Side-chain recognition between a minibinder and a MazG domain protein

The target was the NTP pyrophosphohydrolase MazG putative catalytic core domain-containing protein from the Pseudomonas syringae group.

Target sequence: MAPIARQQERPLSLPEYALKASISYRFKNAPKALQVLRFGFFGEVGGLLSSVKKAERDRLEETQSEVAAEELGDALWYLIRAAAVLNFTPDEIGESCLKVLRQRFKERAPPAIATVNFRHIDALINSRRQEDGSSSRVVQLGALAHAAGVFCNMPEAQLHAGPTPTLRDHLGGLLAVTATVKMTP

Starting minibinder, 66 residues: MPETEEGFQKQFPEIRKLFREETAKGIDPEEAAKIVIKKVGVAPQFHDRVLRRMLAIHLYLQSTGQ

Computed backbone of the complex, before any changes:
Amino acid sequence: MAPIARQQERPLSLPEYALKASISYRFKNAPKALQVLRFGFFGEVGGLLSSVKKAERDRLEETQSEVAAEELGDALWYLIRAAAVLNFTPDEIGESCLKVLRQRFKERAPPAIATVNFRHIDALINSRRQEDGSSSRVVQLGALAHAAGVFCNMPEAQLHAGPTPTLRDHLGGLLAVTATVKMTP
Amino acid sequence: MPETEEGFQKQFPEIRKLFREETAKGIDPEEAAKIVIKKVGVAPQFHDRVLRRMLAIHLYLQSTGQ
């Protein structure tokens, strides 16, 4: 029997997510913390790809949402913690994510949103899915893997230059592709 | 061998299932993870990893409205 869903609650905001995620953070803010976080993100993306490959090879009927929850949940945790260590606020990353998605859709800049939540991001991606019906899960997974590798390969000097707009928009882009895979059936 | 990485990876599906059962009862996710660690007999070197992964999964599901 399916569990009874809780009453509809407001979607978790990015600041609330970041606060709750910090409870389980055990790494010191040392130079190697960013390496651990970037490699952690990359590793979880790799785990997701491996799980998809195994499901296709073995003809498994498992739901992708269960696989996605495990691997994408971990990837999202690493991403948000990496952003915090790099001195970005959750809302900066969320707004950058929305900006990156809107630029890909050639949409005008919207009014500022006081607090970004996951519903804002998911709604924008869902509207694009109808317009970009040619994108496949394989393509989205490839985009995620590529973005993870770019982040993993960034020079330390770029990371330590401070919270620059270029780095912000890269992290926003990482969130955008992560959320897009999350929304892809 | 629960002390090995391979043994831990084999335990993880049961850890996830039990965690979701405990949180479905309304138990706080951090406490749910601790309960499951004890029930499964998770080796000490993996305790922090279980806590991190279970909280991350729980937060991910919250982000989707689950």

All structures and binding effects described here were predicted by computation, and none was measured.

The site was largely helical, with an acidic patch (E44, E70, D74) and a more hydrophobic surface (Y17, A21, A69, L72, W77, F118). Binder helix 3 supplied most of the interface, directing R52 and R53 toward the acids and A56, L59, Y60 and S63 toward the hydrophobic surface. From binder helix 1, F12 and R16 reached target E70. Each variant was built on the best design so far, called the parent, and compared with it.

1. T64Y was predicted to be neutral. Near the end of helix 3, threonine had touched only target K182. Tyrosine also reached target F118, R119 and D122, with hydrogen bonds to D122 and K182 and a backbone hydrogen bond involving R119. However, target E70 lost its contact with binder F12 and its salt bridge with binder R53, which may have offset the gains. The mutation was not kept.

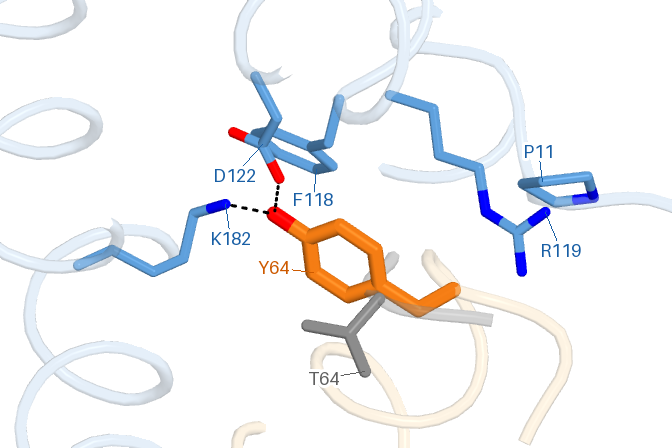
T64Y is shown with target P11, F118, R119, D122 and K182, with the old side chain gray, the new one orange and target residues blue. These views use one predicted model apiece and draw its polar contacts as dashes; the text goes by what most predictions agree on, which may be fewer bonds.

2. Q62F left predicted binding about the same. This helix 3 glutamine had only grazed target L12 and K20, whereas phenylalanine lay against target E9, R10 and P11 in a shifted pose. Binder D28 gained a salt bridge to target K20, but binder R53 lost its bridge to E70 and binder L59 left K20 and A21. The shift apparently traded one set of contacts for another, and the parent stood.

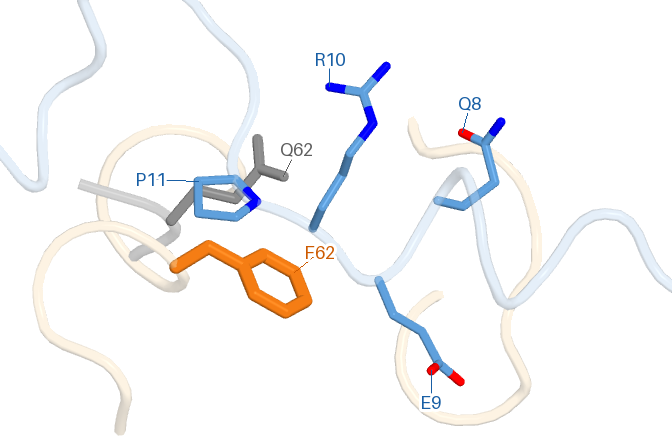
Q62F is shown near target Q8, E9, R10 and P11, with the old binder laid onto the new pose.

3. A56H was predicted to bind far better. Alanine, in the middle of helix 3, had simply rested on target W77. Histidine kept that contact and hydrogen-bonded to target S24, D74 and W77, suggesting that a compact ring able to donate and accept hydrogen bonds suited this partly polar spot. Binder L55 also reached target I23, and binder Q62 paired its backbone with that of target L12, although binder R52 let go of D74 and W77. This variant became the parent.

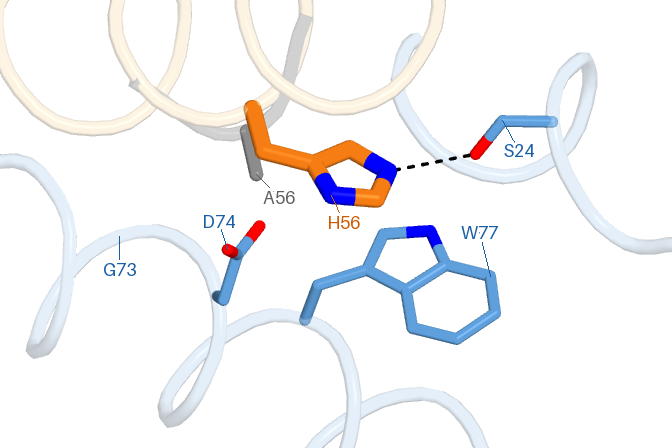
A56H is shown with target S24, G73, D74 and W77.

4. F12K and S63A together were predicted to be beneficial. On helix 1, lysine replaced an aromatic contact with target E70 by a salt bridge, a more natural pairing for a carboxylate. On helix 3, alanine retained serine's contact with target F118 and added Y17, plausibly because a methyl group suited these rings better than a hydroxyl. The contributions could not be separated, and both mutations were carried forward.

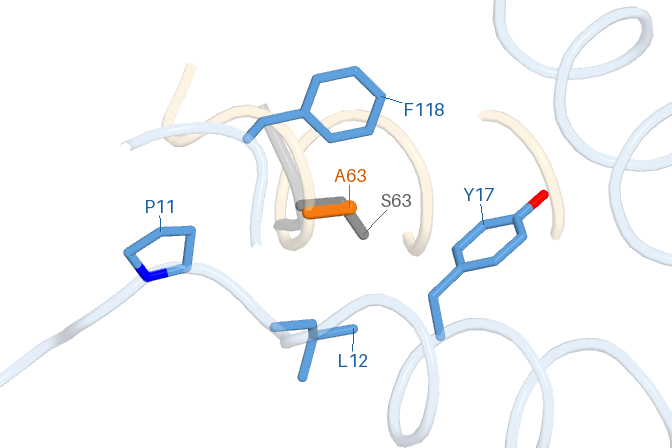
S63A is shown with target P11, L12, Y17 and F118.

5. K12R with A63Y came out far behind in the prediction. Arginine preserved the salt bridge to target E70 and added one to E71. Tyrosine extended beyond alanine's partners, target Y17 and F118, to L12, L14 and L76. These added contacts did not explain the decline. The large ring may have crowded a space suited to alanine, but this pair alone could not establish that. Neither mutation was kept.

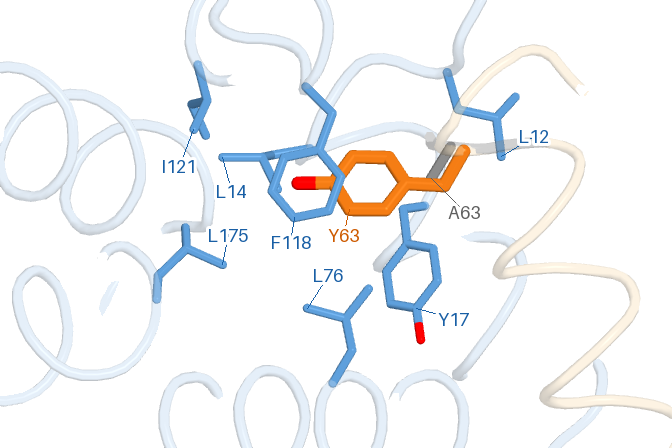
A63Y is shown among target L12, L14, Y17, L76, F118, I121 and L175.

6. With R53F and L59M, both on helix 3, predicted binding was weaker. Arginine had formed salt bridges with target E44, E70, E71 and D74, while phenylalanine merely touched E70. Methionine kept leucine's partners, target Y17, K20 and A21, and binder H56 lost its hydrogen bond to target S24. Lost charge pairing seemed the likeliest cause, although neither mutation was tested alone. The parent was retained.

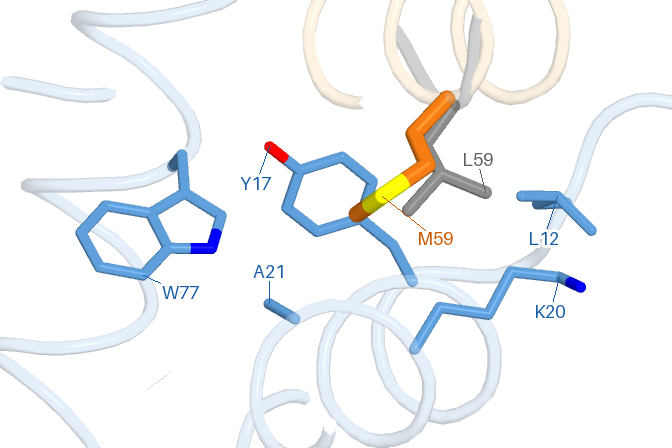
L59M is shown with target L12, Y17, K20, A21 and W77.

7. Y60N combined with Q62V was predicted to be strongly deleterious. In the parent's helix 3, Y60 had lain across target A69, L72, G73, L76 and K182, and Q62 had made the backbone hydrogen bond with target L12. The variant could not be placed reliably on the target, so its contacts were unknown. Removing the broad aromatic surface was a plausible cause, but valine may also have contributed. Both were discarded.

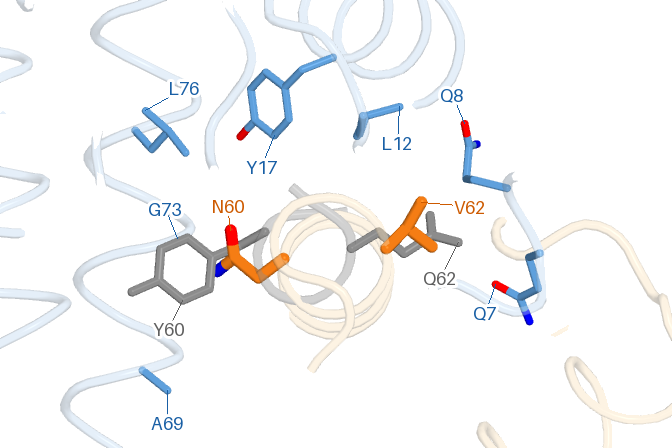
Y60N and Q62V are shown with target Q7, Q8, L12, Y17, A69, G73 and L76.

8. L59K was predicted to bind far worse. Leucine had covered target Y17, K20 and A21, but lysine no longer reached A21 and brought a positive charge close to target K20. Binder D48, L55 and H56 also lost their respective interactions with target R26, I23 and S24. A charge in this nonpolar seat probably unsettled the neighboring stretch of helix 3, and leucine stayed.

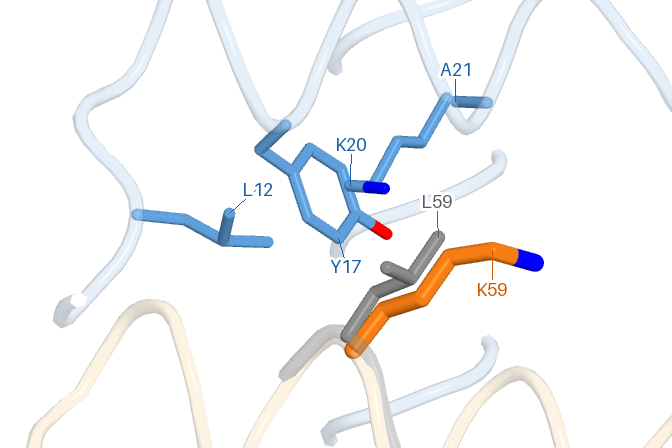
L59K is shown with target L12, Y17, K20 and A21.

9. H56R was expected to hurt binding. Arginine lay against target D74 and W77 and formed a salt bridge with D74, but it gave up histidine's hydrogen bonds to S24, D74 and W77. Binder L55 also parted from target I23. Hydrogen-bond geometry appeared to matter more here than opposite charge, and histidine was retained.

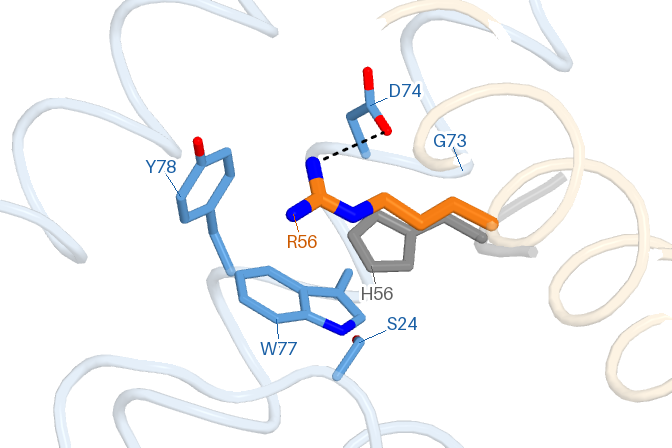
H56R is shown with target S24, G73, D74, W77 and Y78.

10. I57L came out ahead in the prediction. The contact made by this helix 3 residue moved from target E70 to A69, while binder M54 gained a contact with E70 and binder R16 with target V67. Leucine has the same size as isoleucine but branches farther from the backbone, which may have let it meet the nonpolar alanine and helped its neighbors settle. This variant became the parent.

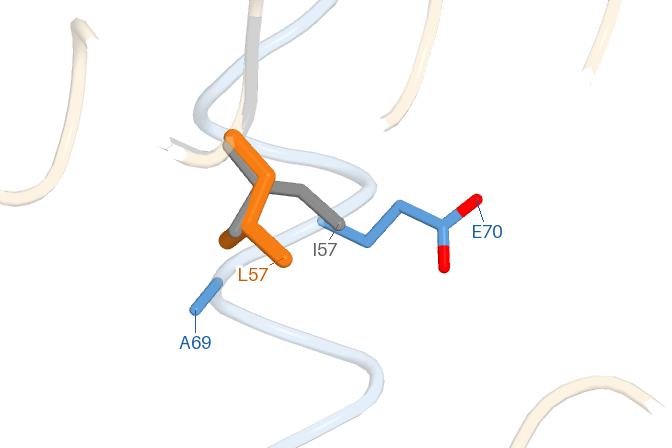
I57L is shown with target A69 and E70.

11. M54K was predicted to be deleterious. On helix 3, lysine turned methionine's contact with target E70 into a salt bridge. However, binder K12 lost its own bridge to E70, binder R53 no longer packed against it, and binder R16 left target V67. The extra positive charge probably competed for a carboxylate that already had enough partners. Methionine was kept.

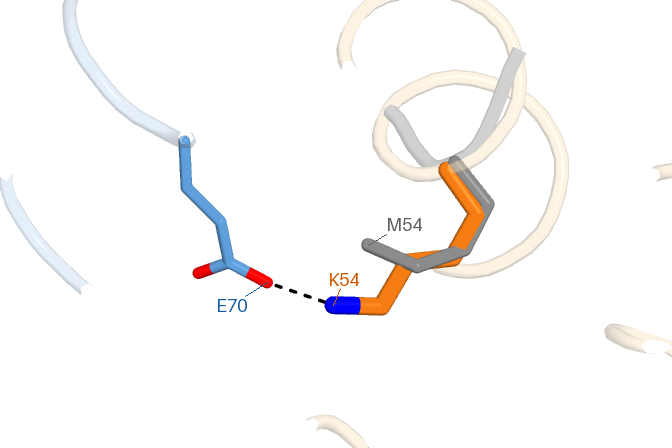
M54K is shown with target E70.

12. L57S weakened predicted binding. Serine touched target E70 instead of A69, binder K12 lost its salt bridge to E70, and binder R16 drew away from target E66 and V67. Isoleucine had also contacted E70 and trailed leucine, which suggested that a nonpolar side chain shaped to meet A69 helped seat helix 1 as well. Leucine remained.

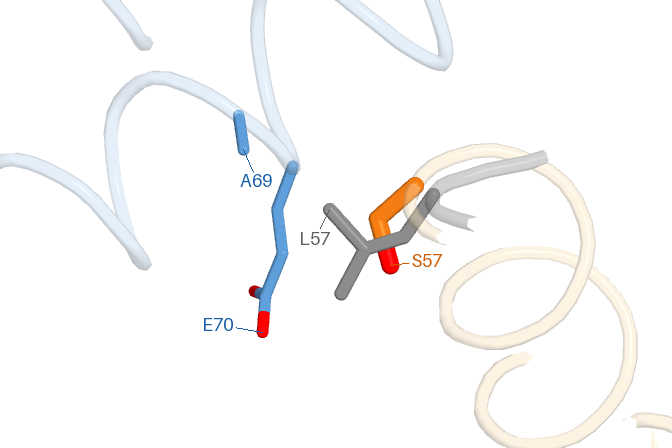
L57S is shown with target A69 and E70.

13. K12R on its own was predicted to be neutral. Arginine bridged to target E70 and E71 where lysine had bridged only to E70, so either positive side chain seemed sufficient, and lysine stayed. The result also pointed to A63Y as the likely source of the large decline in variant 5, although that variant had lacked I57L.

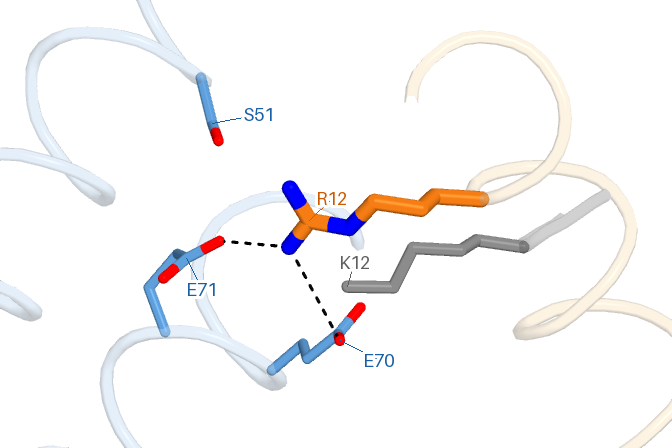
K12R is shown with target S51, E70 and E71.

14. Y60M was predicted to bind far worse. Methionine touched all of tyrosine's partners, target A69, L72, G73 and K182, and added L76, so the local contacts offered little explanation. Binder Q62, however, lost both its packing and its backbone hydrogen bond with target L12. A flat, rigid ring may have positioned the end of helix 3 as a flexible chain could not. Tyrosine was retained.

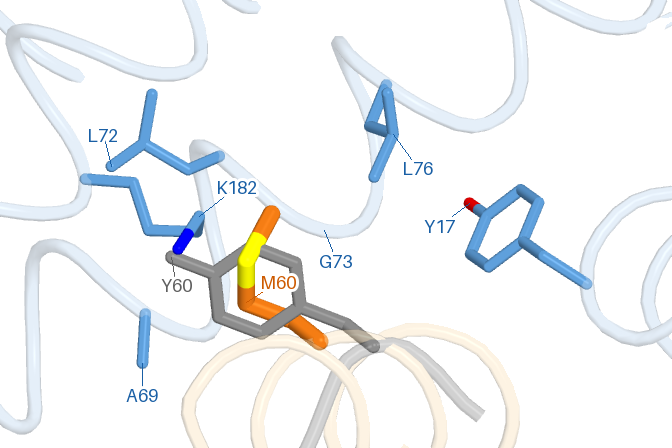
Y60M is shown with target Y17, A69, L72, G73, L76 and K182.

15. T64Y, repeated on the current parent, came out behind in the prediction. Threonine by now touched both target F118 and K182. Tyrosine added contact with target D122 and a backbone hydrogen bond involving R119, but lacked the hydrogen bonds to D122 and K182 seen in variant 1. The backbone bond to target L12 passed from binder Q62 to A63, and binder H56 lost its bond to target S24. The once neutral mutation apparently disturbed interactions that the starting design had lacked, and it was not kept.

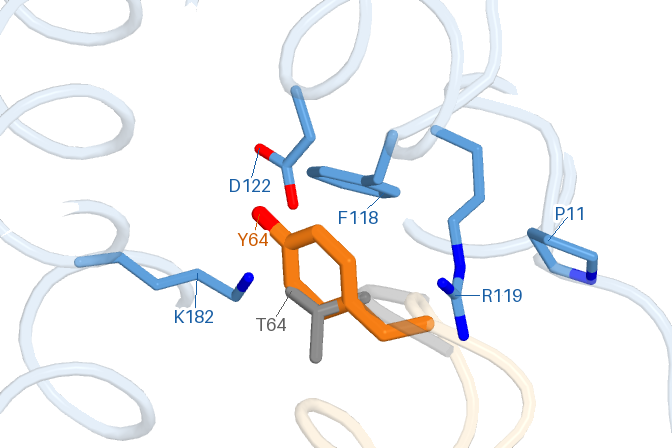
T64Y is shown with target P11, F118, R119, D122 and K182.

The best design overall was variant 10, carrying F12K, A56H, I57L and S63A. It was predicted to bind far better than the start, and its interface was modelled with confidence.

Final sequence: MPETEEGFQKQKPEIRKLFREETAKGIDPEEAAKIVIKKVGVAPQFHDRVLRRMLHLHLYLQATGQ

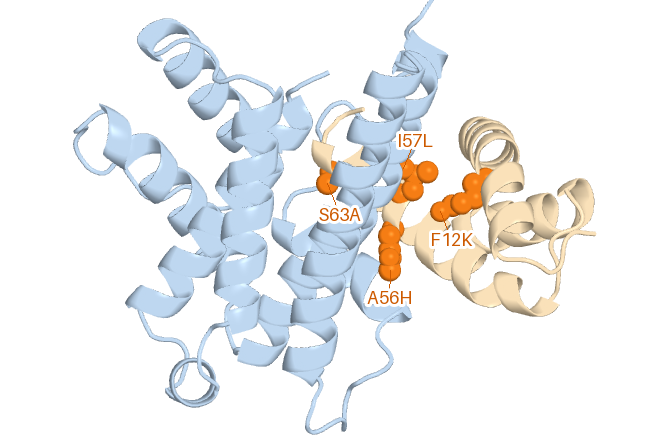
The final complex is shown with the target pale blue, the binder pale orange and the side chains that differ from the start as orange spheres.

The predictions favored a binder whose helix 3 carried the interface. Histidine at position 56 gave the largest predicted gain, hydrogen-bonding to target S24, D74 and W77. Around it, the preferred side chains were leucine at 57 against target A69, leucine at 59 against Y17, K20 and A21, and tyrosine at 60 across A69, L72, G73 and K182. Small residues appeared to suit binder positions 63 and 64, beside target F118. The acidic patch was matched by binder R53, R16 and either lysine or arginine at 12, with uncharged methionine at 54.

The predictions disfavored lysine at binder positions 54 and 59, arginine at 56, serine at 57 and loss of the ring at 60. Less certainly, they also disfavored losing the charge at 53 or placing tyrosine at 63 or 64. A new salt bridge or a larger side chain was not enough in itself, and variants that broke the hydrogen bond to target S24 or the helix 1 salt bridge to E70 were consistently predicted to bind worse.